# Fitting a nanobody to a bacterial DUF465 protein

A helical surface that mixes charged and oily side chains sets a binder two tasks: cover the hydrocarbon, and find partners for any polar groups it takes away from water. Our target, a bacterial DUF465 domain-containing protein, has such a surface, with leucines and methionines among lysines, arginines and glutamates.

The target sequence: MSLSEEEIEQIKQKLAVLKIEHRDLDTAIGSLQQQAYVDQMQMRRMKKRKLFLKDMIHRLESMLIPDMPA

The starting nanobody: QVQLVESGGGLAKPGGSLRLSCVATGTISGIYTMGWYRQAPGKDRELVAEIFSSGRTRYADSVKGRFTISRDDAKNAVYLQMSDLKSEDTAVYYCNILRLGGLSSSSGVYDYWGQGTRVTVSS

Folding the sequences together gives this model.
């Protein structure tokens, strides 16, 4: 029981979008941390989103790895 | 929008069995997984088992051969049959649905979690 070719392509496309957002968010967090004043609530929300994206990327990547019977 | 109701946790002896149930309210369409994660005290949450919208299943190495995931599409339900339980299986078990929405937006990834049901395996 494997994913269809269409399902694999859709997962890969979603991964591409998530990785772009993760990278952009990581850059934005870095820039905000260099400012003399940082809104701590904004920073906390951005870091939570970054962790969510990292988790989603990991889970989608694992969907593309075949599960072999042991 | 999607709500998950878990049941079936409790106390078991080593070698015993439990069956976890999770019923989803709302519509689930497209590419998705339904599954179970667990978190023991002082540990990170880990995948136990998942079933894809295509029917493909995956299991953590630590539960292969002992746990079986299944679903009932008519009821929007996912089940985890746990057999040969060990003390290491003691954890809070969480039902999870991950659904992929529109392909062009990261905002179309929906991650739904249940409240958790406790499983305790002790002699």
């Amino acid at each position: 029981m494997s994913l269809s070719e269409e399902e694999i392509e859709q997962i890969k496309q979603k991964l591409a979008v998530l990785k772009i957002e993760h990278r952009d968010l990581d850059t934005a967090i870095g820039s905000l941390q260099q400012q003399a004043y940082v809104d701590q609530m904004q920073m906390r929300r951005m870091k939570k989103r970054k962790l969510f994206l990292k988790d989603m990327i990991h889970r989608l990547e694992s969907m593309l790895i075949p599960d072999m019977p042991a | 929008q999607v709500q998950l109701v878990e049941s079936g946790g409790g106390l078991a002896k080593p070698g015993g069995s439990l069956r976890l149930s999770c019923v989803a309210t709302g519509t689930i369409s497209g590419i998705y997984t339904m599954g179970w994660y667990r978190q023991a005290p002082g540990k990170d949450r880990e995948l136990v088992a998942e079933i894809f919208s295509s029917g493909r299943t995956r299991y953590a190495d630590s539960v292969k051969g002992r746990f079986t995931i299944s679903r009932d599409d008519a009821k929007n339900a996912v089940y985890l049959q746990m057999s040969d339980l060990k003390s290491e299986d003691t954890a809070v078990y969480y039902c999870n649905i991950l659904r992929l929405g529109g392909l062009s937006s990261s905002s179309g990834v929906y991650d739904y979690w249940g409240q958790g049901t406790r499983v305790t395996v002790s002699s």

All structures and binding outcomes here come from computation, and none has been measured. Each mutant is compared with the parent sequence, the best design so far. Numbering runs sequentially along each chain, including the nanobody with its three binding loops, CDR1 to CDR3.

## Arg58Thr and Leu98Trp

These replacements shorten the binder's Arg58 in CDR2 and enlarge Leu98 in CDR3. The starting design has no reliable placement on the target, so neither residue has known partners. The pair is predicted to be harmful. The mutant's position is just as uncertain, leaving no contacts to explain why.

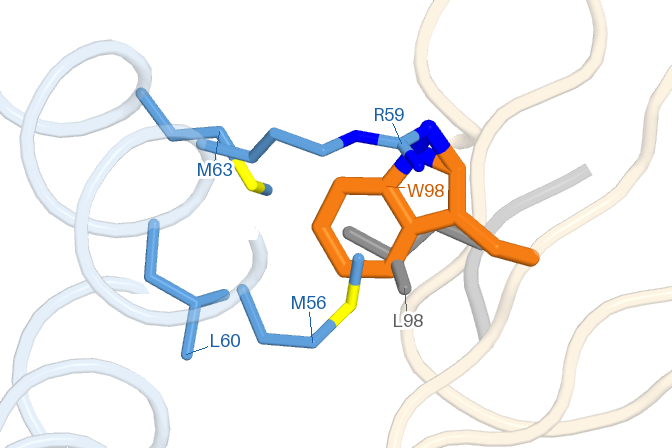
Leu98Trp near target Met56, Arg59, Leu60 and Met63, with the old side chain gray, the new one orange and the target's residues blue. The close-ups each come from a single predicted structure, whose polar contacts are dashed; the discussion ignores those that don't recur across predictions.

## Gly102Pro

Proline stiffens CDR3 at the binder's Gly102, whose contacts are likewise unknown. The replacement is predicted to be harmless but brings no gain. The binding position remains unresolved, and the parent sequence stays.

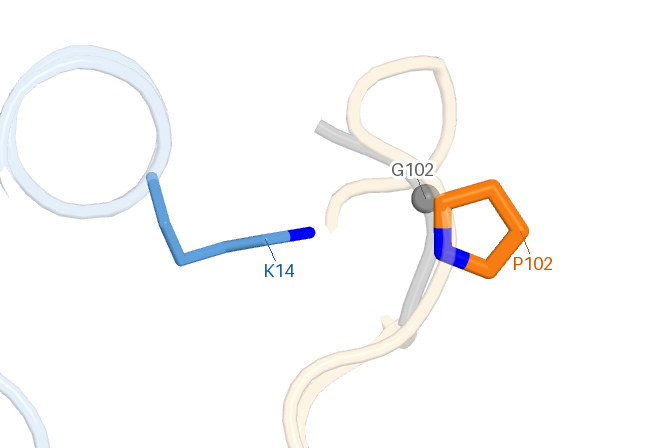
Gly102Pro beside target Lys14.

## Tyr32Leu and Arg56Lys

The binder's Tyr32 in CDR1 becomes a smaller aliphatic residue, while Arg56 in CDR2 swaps one positive group for another. Neither has defined contacts beforehand. Predicted affinity is much higher, and this mutant becomes the parent sequence.

A credible complex now emerges. Leu32 rests against target Glu7 and Ile11, while Lys56 lies along target Met1, Ser2 and Leu3 and forms a salt bridge with Asp67. The slimmer side chains may fit more easily, though we cannot divide the credit between them.

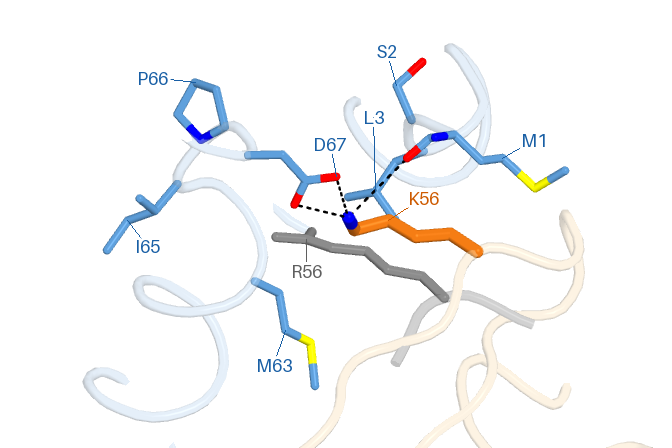
Arg56Lys near target Met1, Ser2, Leu3 and Asp67.

## Leu100Arg

Arginine brings a charge to the binder's Leu100, a CDR3 residue that nestles among target Gln10, Ile11, Lys14 and Leu60 and hydrogen-bonds to Gln10 through its backbone. The mutant is a far poorer predicted binder and can no longer be placed reliably. A positive group probably suits neither the oily surroundings nor the neighboring lysine.

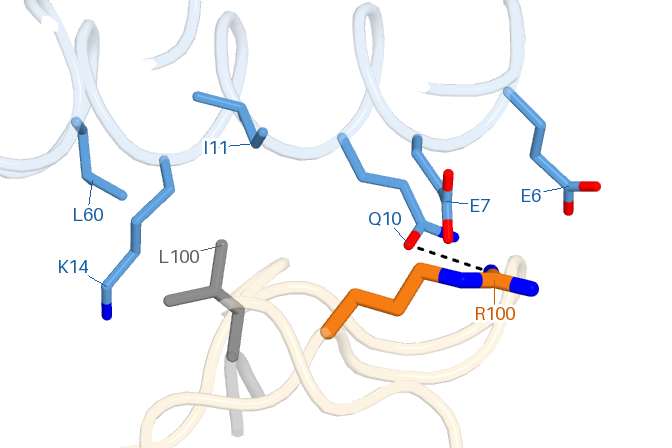
Leu100Arg among target Gln10, Ile11, Lys14 and Leu60.

## Leu100Tyr

The same leucine, between target Gln10, Ile11, Lys14 and Leu60, now becomes an uncharged aromatic. This is expected to hurt badly, and again no dependable complex forms. Charge alone cannot explain both results, so the site likely needs leucine's compact, nonpolar shape.

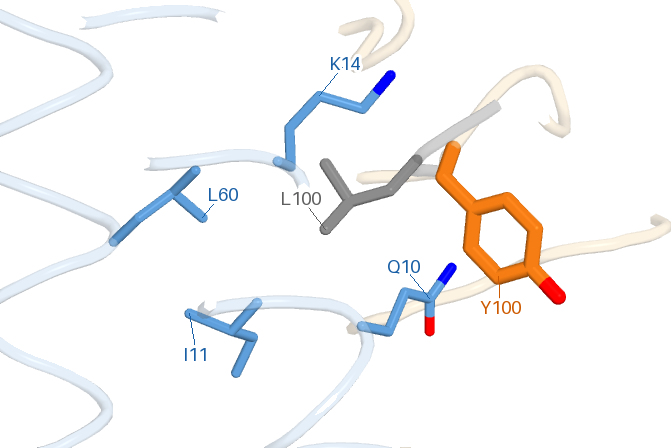
Leu100Tyr laid onto the earlier design's pose, with target Gln10, Ile11, Lys14 and Leu60.

## Lys56Gln and Asp111Gly

Two binder charges are removed. Lys56 touches the target's first three residues and pairs with Asp67, while Asp111 in CDR3 touches target Met56 and pairs with Arg59. The mutant scores below the parent sequence. Gln56 still reaches target Ser2 and Leu3, but Gly111 has no lasting partner. Losing the salt bridges is the likely cost, although their shares are unknown.

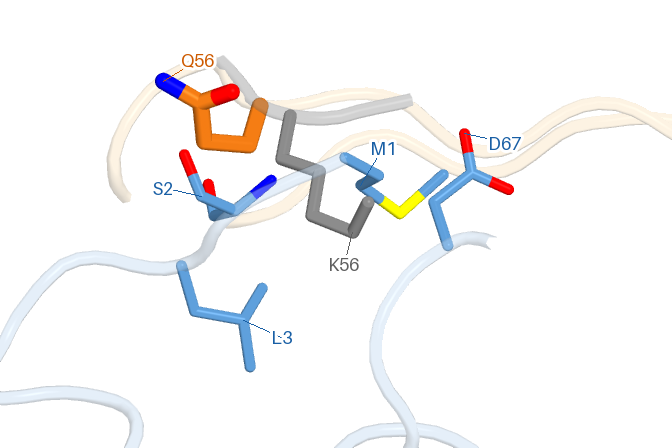
Lys56Gln with target Met1, Ser2, Leu3 and Asp67.

## Leu98Phe

A ring replaces the binder's Leu98, which lies against target Met56 and Arg59. Predicted affinity is lower. Phe98 keeps both neighbors and adds target Leu60 and Met63, but the binder's Phe52 loses touch with target Glu7. The extra bulk may nudge CDR2 out of place, so touching more residues need not mean fitting better.

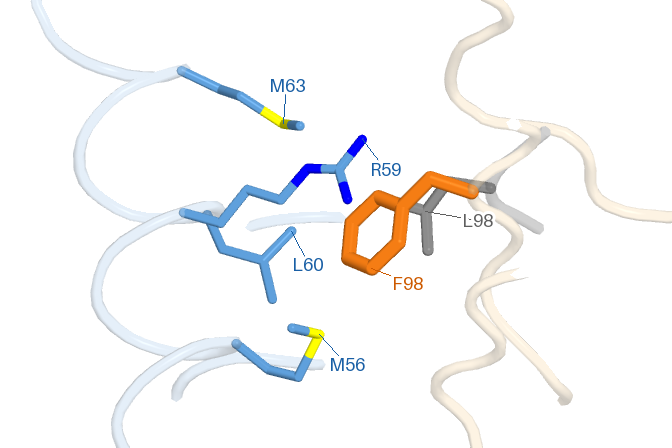
Leu98Phe against target Met56, Arg59, Leu60 and Met63.

## Ser53Pro

In CDR2, the binder's Ser53 hydrogen-bonds to target Glu7 through both backbone and side chain. Proline has neither a backbone NH nor a hydroxyl. The replacement is predicted to be helpful and joins the parent sequence.

Pro53 only grazes Glu7, and a few contacts elsewhere disappear, so the contacts do not explain the gain. Proline may hold the loop in a useful shape, with the binder's neighboring Ser54 supplying hydrogen bonds to Glu7.

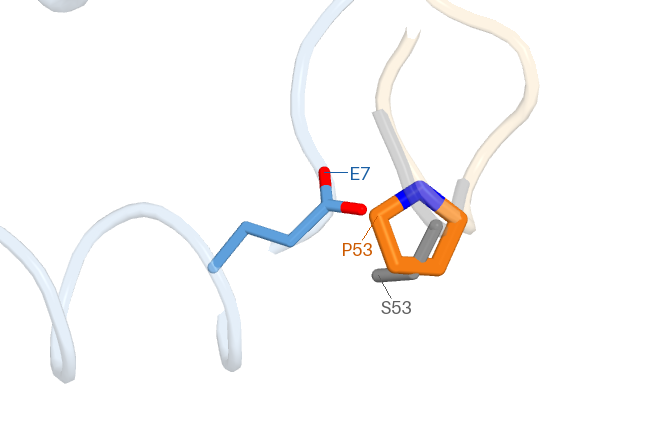
Ser53Pro next to target Glu7.

## Ser106Leu

Leucine replaces the binder's Ser106 in CDR3. The serine sits against target Val17, Leu18 and Glu21, hydrogen-bonds to Glu21, and bonds to Arg49 through its backbone. The mutant scores far below the parent sequence. Leu106 merely brushes Val17, and both hydrogen bonds are gone. Despite its oily neighbors, this spot seems to need a small hydrogen-bond donor.

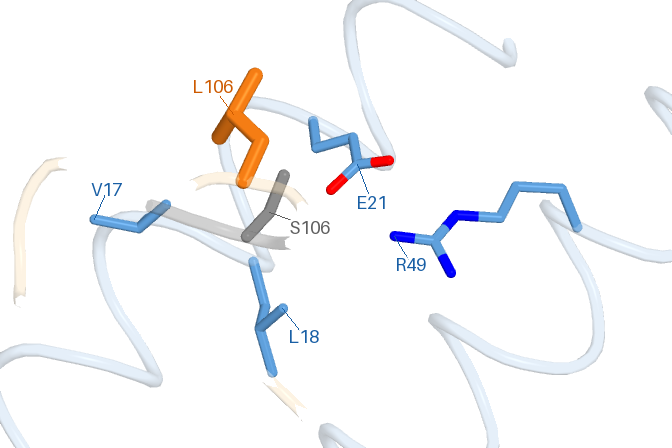
Ser106Leu with target Val17, Leu18, Glu21 and Arg49.

## Leu103Thr and Ser106Asp

The binder's Leu103, which covers target Gln10 and Gln13, shrinks to threonine, while Ser106, the partner of target Glu21 and Arg49, turns acidic. Together they are expected to hurt.

Thr103 has no steady contact, and Asp106 makes only a backbone hydrogen bond to target Lys14. Repulsion from Glu21 may displace the loop, though either replacement could contribute. New bonds from the binder's Thr33 and Glu50 to target Arg59 do not make up the difference.

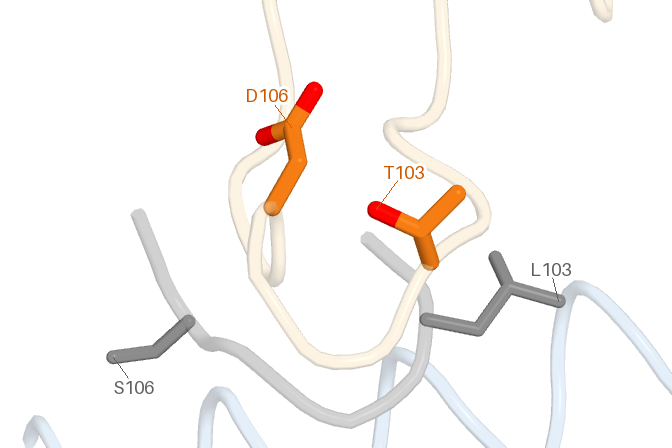
Ser106Asp and Leu103Thr, with the old binder laid onto the new pose and no target residue near enough to draw.

## Gly55Arg and Ser105Gln

Both replacements enlarge small binder residues. Gly55 in CDR2 skims target Met1, and Ser105 in CDR3 offers its backbone to target Lys14. The mutant is a poorer predicted binder. Arg55 settles against Met1, but Gln105 lets go of Lys14, and the binder's Leu103 leaves target Gln10 and Gln13. The CDR3 losses plausibly outweigh the gains, though neither replacement is tested alone.

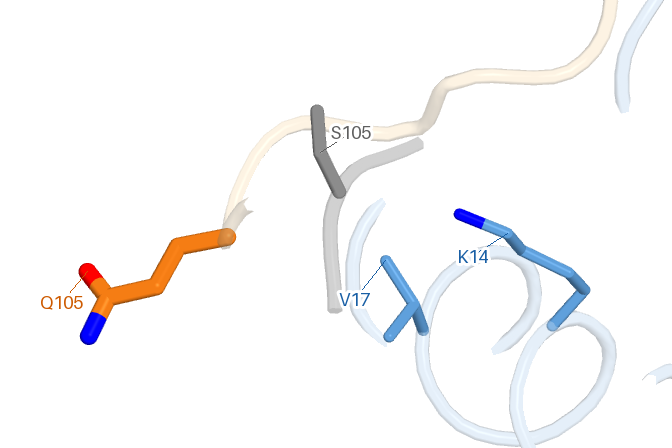
Ser105Gln near target Lys14 and Val17.

## Glu50Pro

Proline goes in at the start of CDR2, where the binder's Glu50 makes only glancing contact with target Met63. This is predicted to be very harmful. Pro50 has no stable partner, and the binder's Arg58 loses its hold on target Ser62 and Met63. This position normally lies in a beta strand, which proline probably distorts.

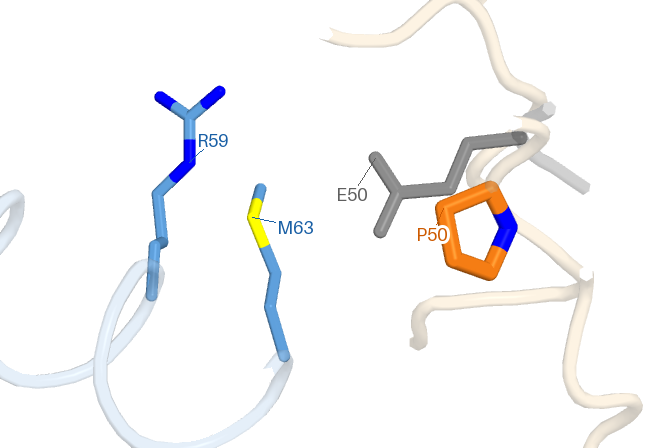
Glu50Pro near target Arg59 and Met63.

## Leu98Gly and Leu100Met

The binder's Leu98, against target Met56 and Arg59, loses its side chain, while Leu100, against target Gln10 and Lys14, becomes unbranched and more flexible. Predicted affinity is much lower, and the complex loses its definition. The leucines probably anchor CDR3, but this pairing cannot show whether methionine alone would be tolerated.

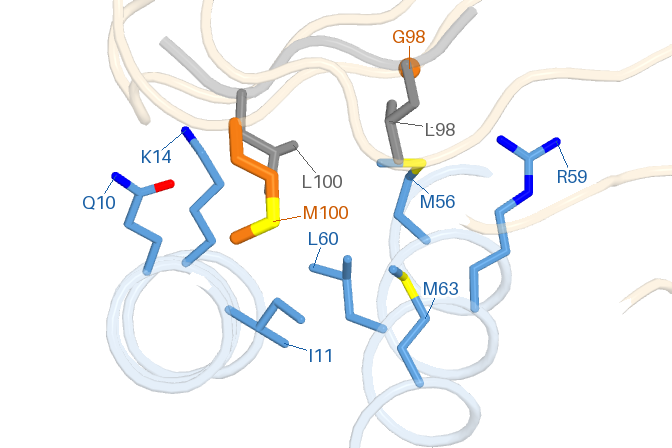
Leu100Met and Leu98Gly facing target Gln10, Lys14, Met56 and Arg59.

## Lys56Arg and Ser106Pro

The binder's Lys56, which touches target Ser2 and Leu3 and pairs with Asp67, reverts to arginine. Ser106, bonded to target Glu21 and Arg49, becomes proline. The combination is expected to hurt considerably.

Arg56 gains a hydrogen bond to the backbone of target Met1 but lacks the salt bridge. Pro106 gives up serine's partners for a backbone bond to target Lys14. Either change could be responsible, and the second echoes the earlier losses at that position.

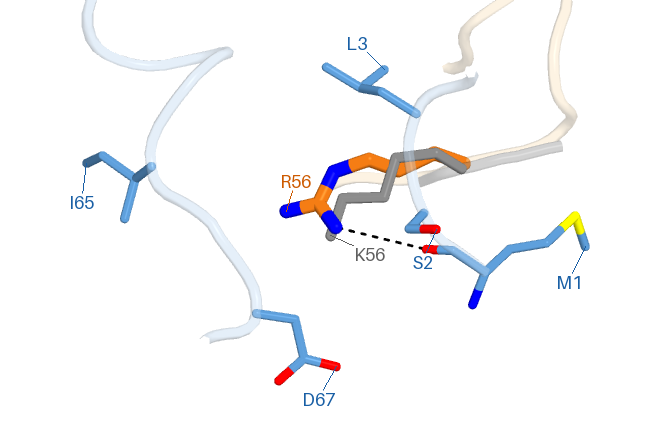
Lys56Arg with target Met1, Ser2, Leu3 and Asp67.

## Gly102Ser and Gly108Asn

Side chains are added to two CDR3 glycines whose backbones hydrogen-bond to target Lys14. The mutant is a much poorer predicted binder. Asn108 keeps its bond, but Ser102 loses its own, and the binder's Leu100 and Leu103 lose contacts with target Gln10.

Glycine permits turns that other residues resist, and at least one of these may be needed to wrap the lysine. The earlier neutral result for Gly102Pro says little here, since that parent had no settled interface to lose.

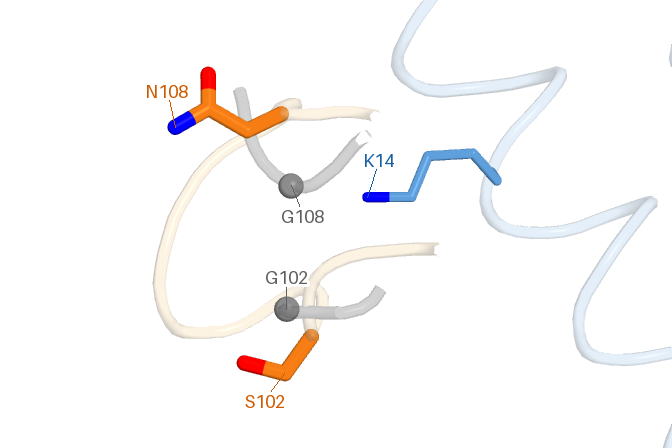
Gly108Asn and Gly102Ser around target Lys14.

## Ser106Val

Valine is closer in size to the binder's Ser106 than leucine is, but has no hydroxyl to offer target Glu21. The mutant scores far below the parent sequence. Val106 makes no persistent contact, and the binder's Gly101 loses its bond to target Lys14. All four substitutes for this serine forfeit the bonds to Glu21 and Arg49, suggesting that both its size and its hydroxyl matter.

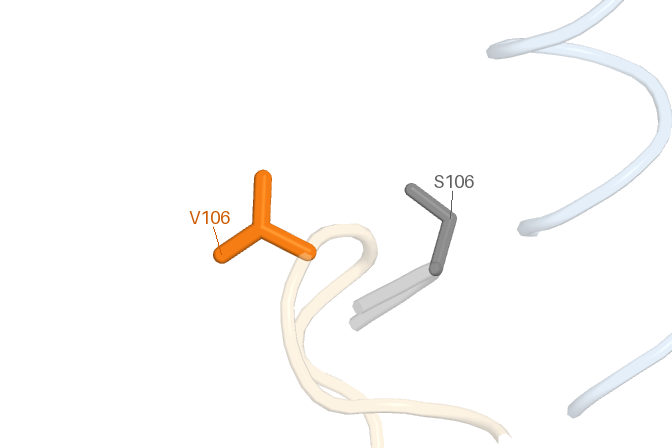
Ser106Val, with the old binder laid onto the new pose and no target residue close enough to show.

## What this target wants

The best design carries Tyr32Leu, Ser53Pro and Arg56Lys. It is a far better predicted binder than the start, although its modelled interface is only moderately certain.

Its sequence: QVQLVESGGGLAKPGGSLRLSCVATGTISGILTMGWYRQAPGKDRELVAEIFPSGKTRYADSVKGRFTISRDDAKNAVYLQMSDLKSEDTAVYYCNILRLGGLSSSSGVYDYWGQGTRVTVSS

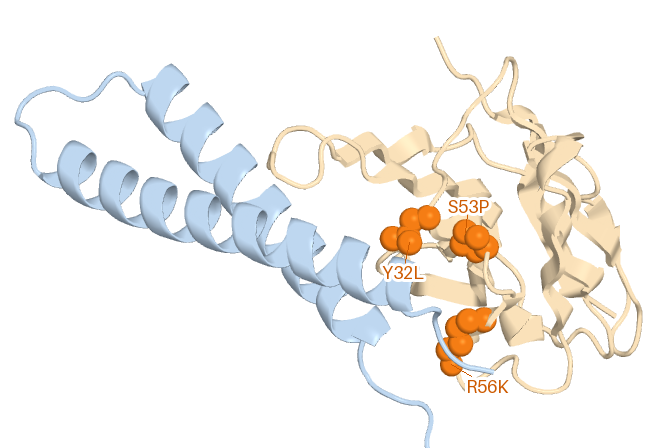
The final complex, with the target pale blue, the binder pale orange and the side chains that differ from the start as orange spheres.

The predictions favor a CDR3 that surrounds target Lys14 with backbone hydrogen bonds, from the binder's Gly101, Gly102, Ser105 and Gly108. They favor leucine at binder position 100, against target Gln10 and Lys14, and at 98, against target Met56 and Arg59. Position 106 does best with serine, facing target Glu21 and Arg49.

Around that loop, the preferred model pairs binder Lys56 with target Asp67 and binder Asp111 with target Arg59, which also bonds to the binder's Tyr37 and Asn96. Binder Leu32 covers target Ile11, Arg58 holds target Ser62 and Met63, and Ser54, next to the favored Pro53, meets target Glu7.

The predictions argue against aromatic rings at binder positions 98 and 100, arginine at 100, hydrophobic side chains at 106 and proline at 50. Removing both salt bridges, or replacing Gly102 and Gly108 together, is also expected to weaken binding.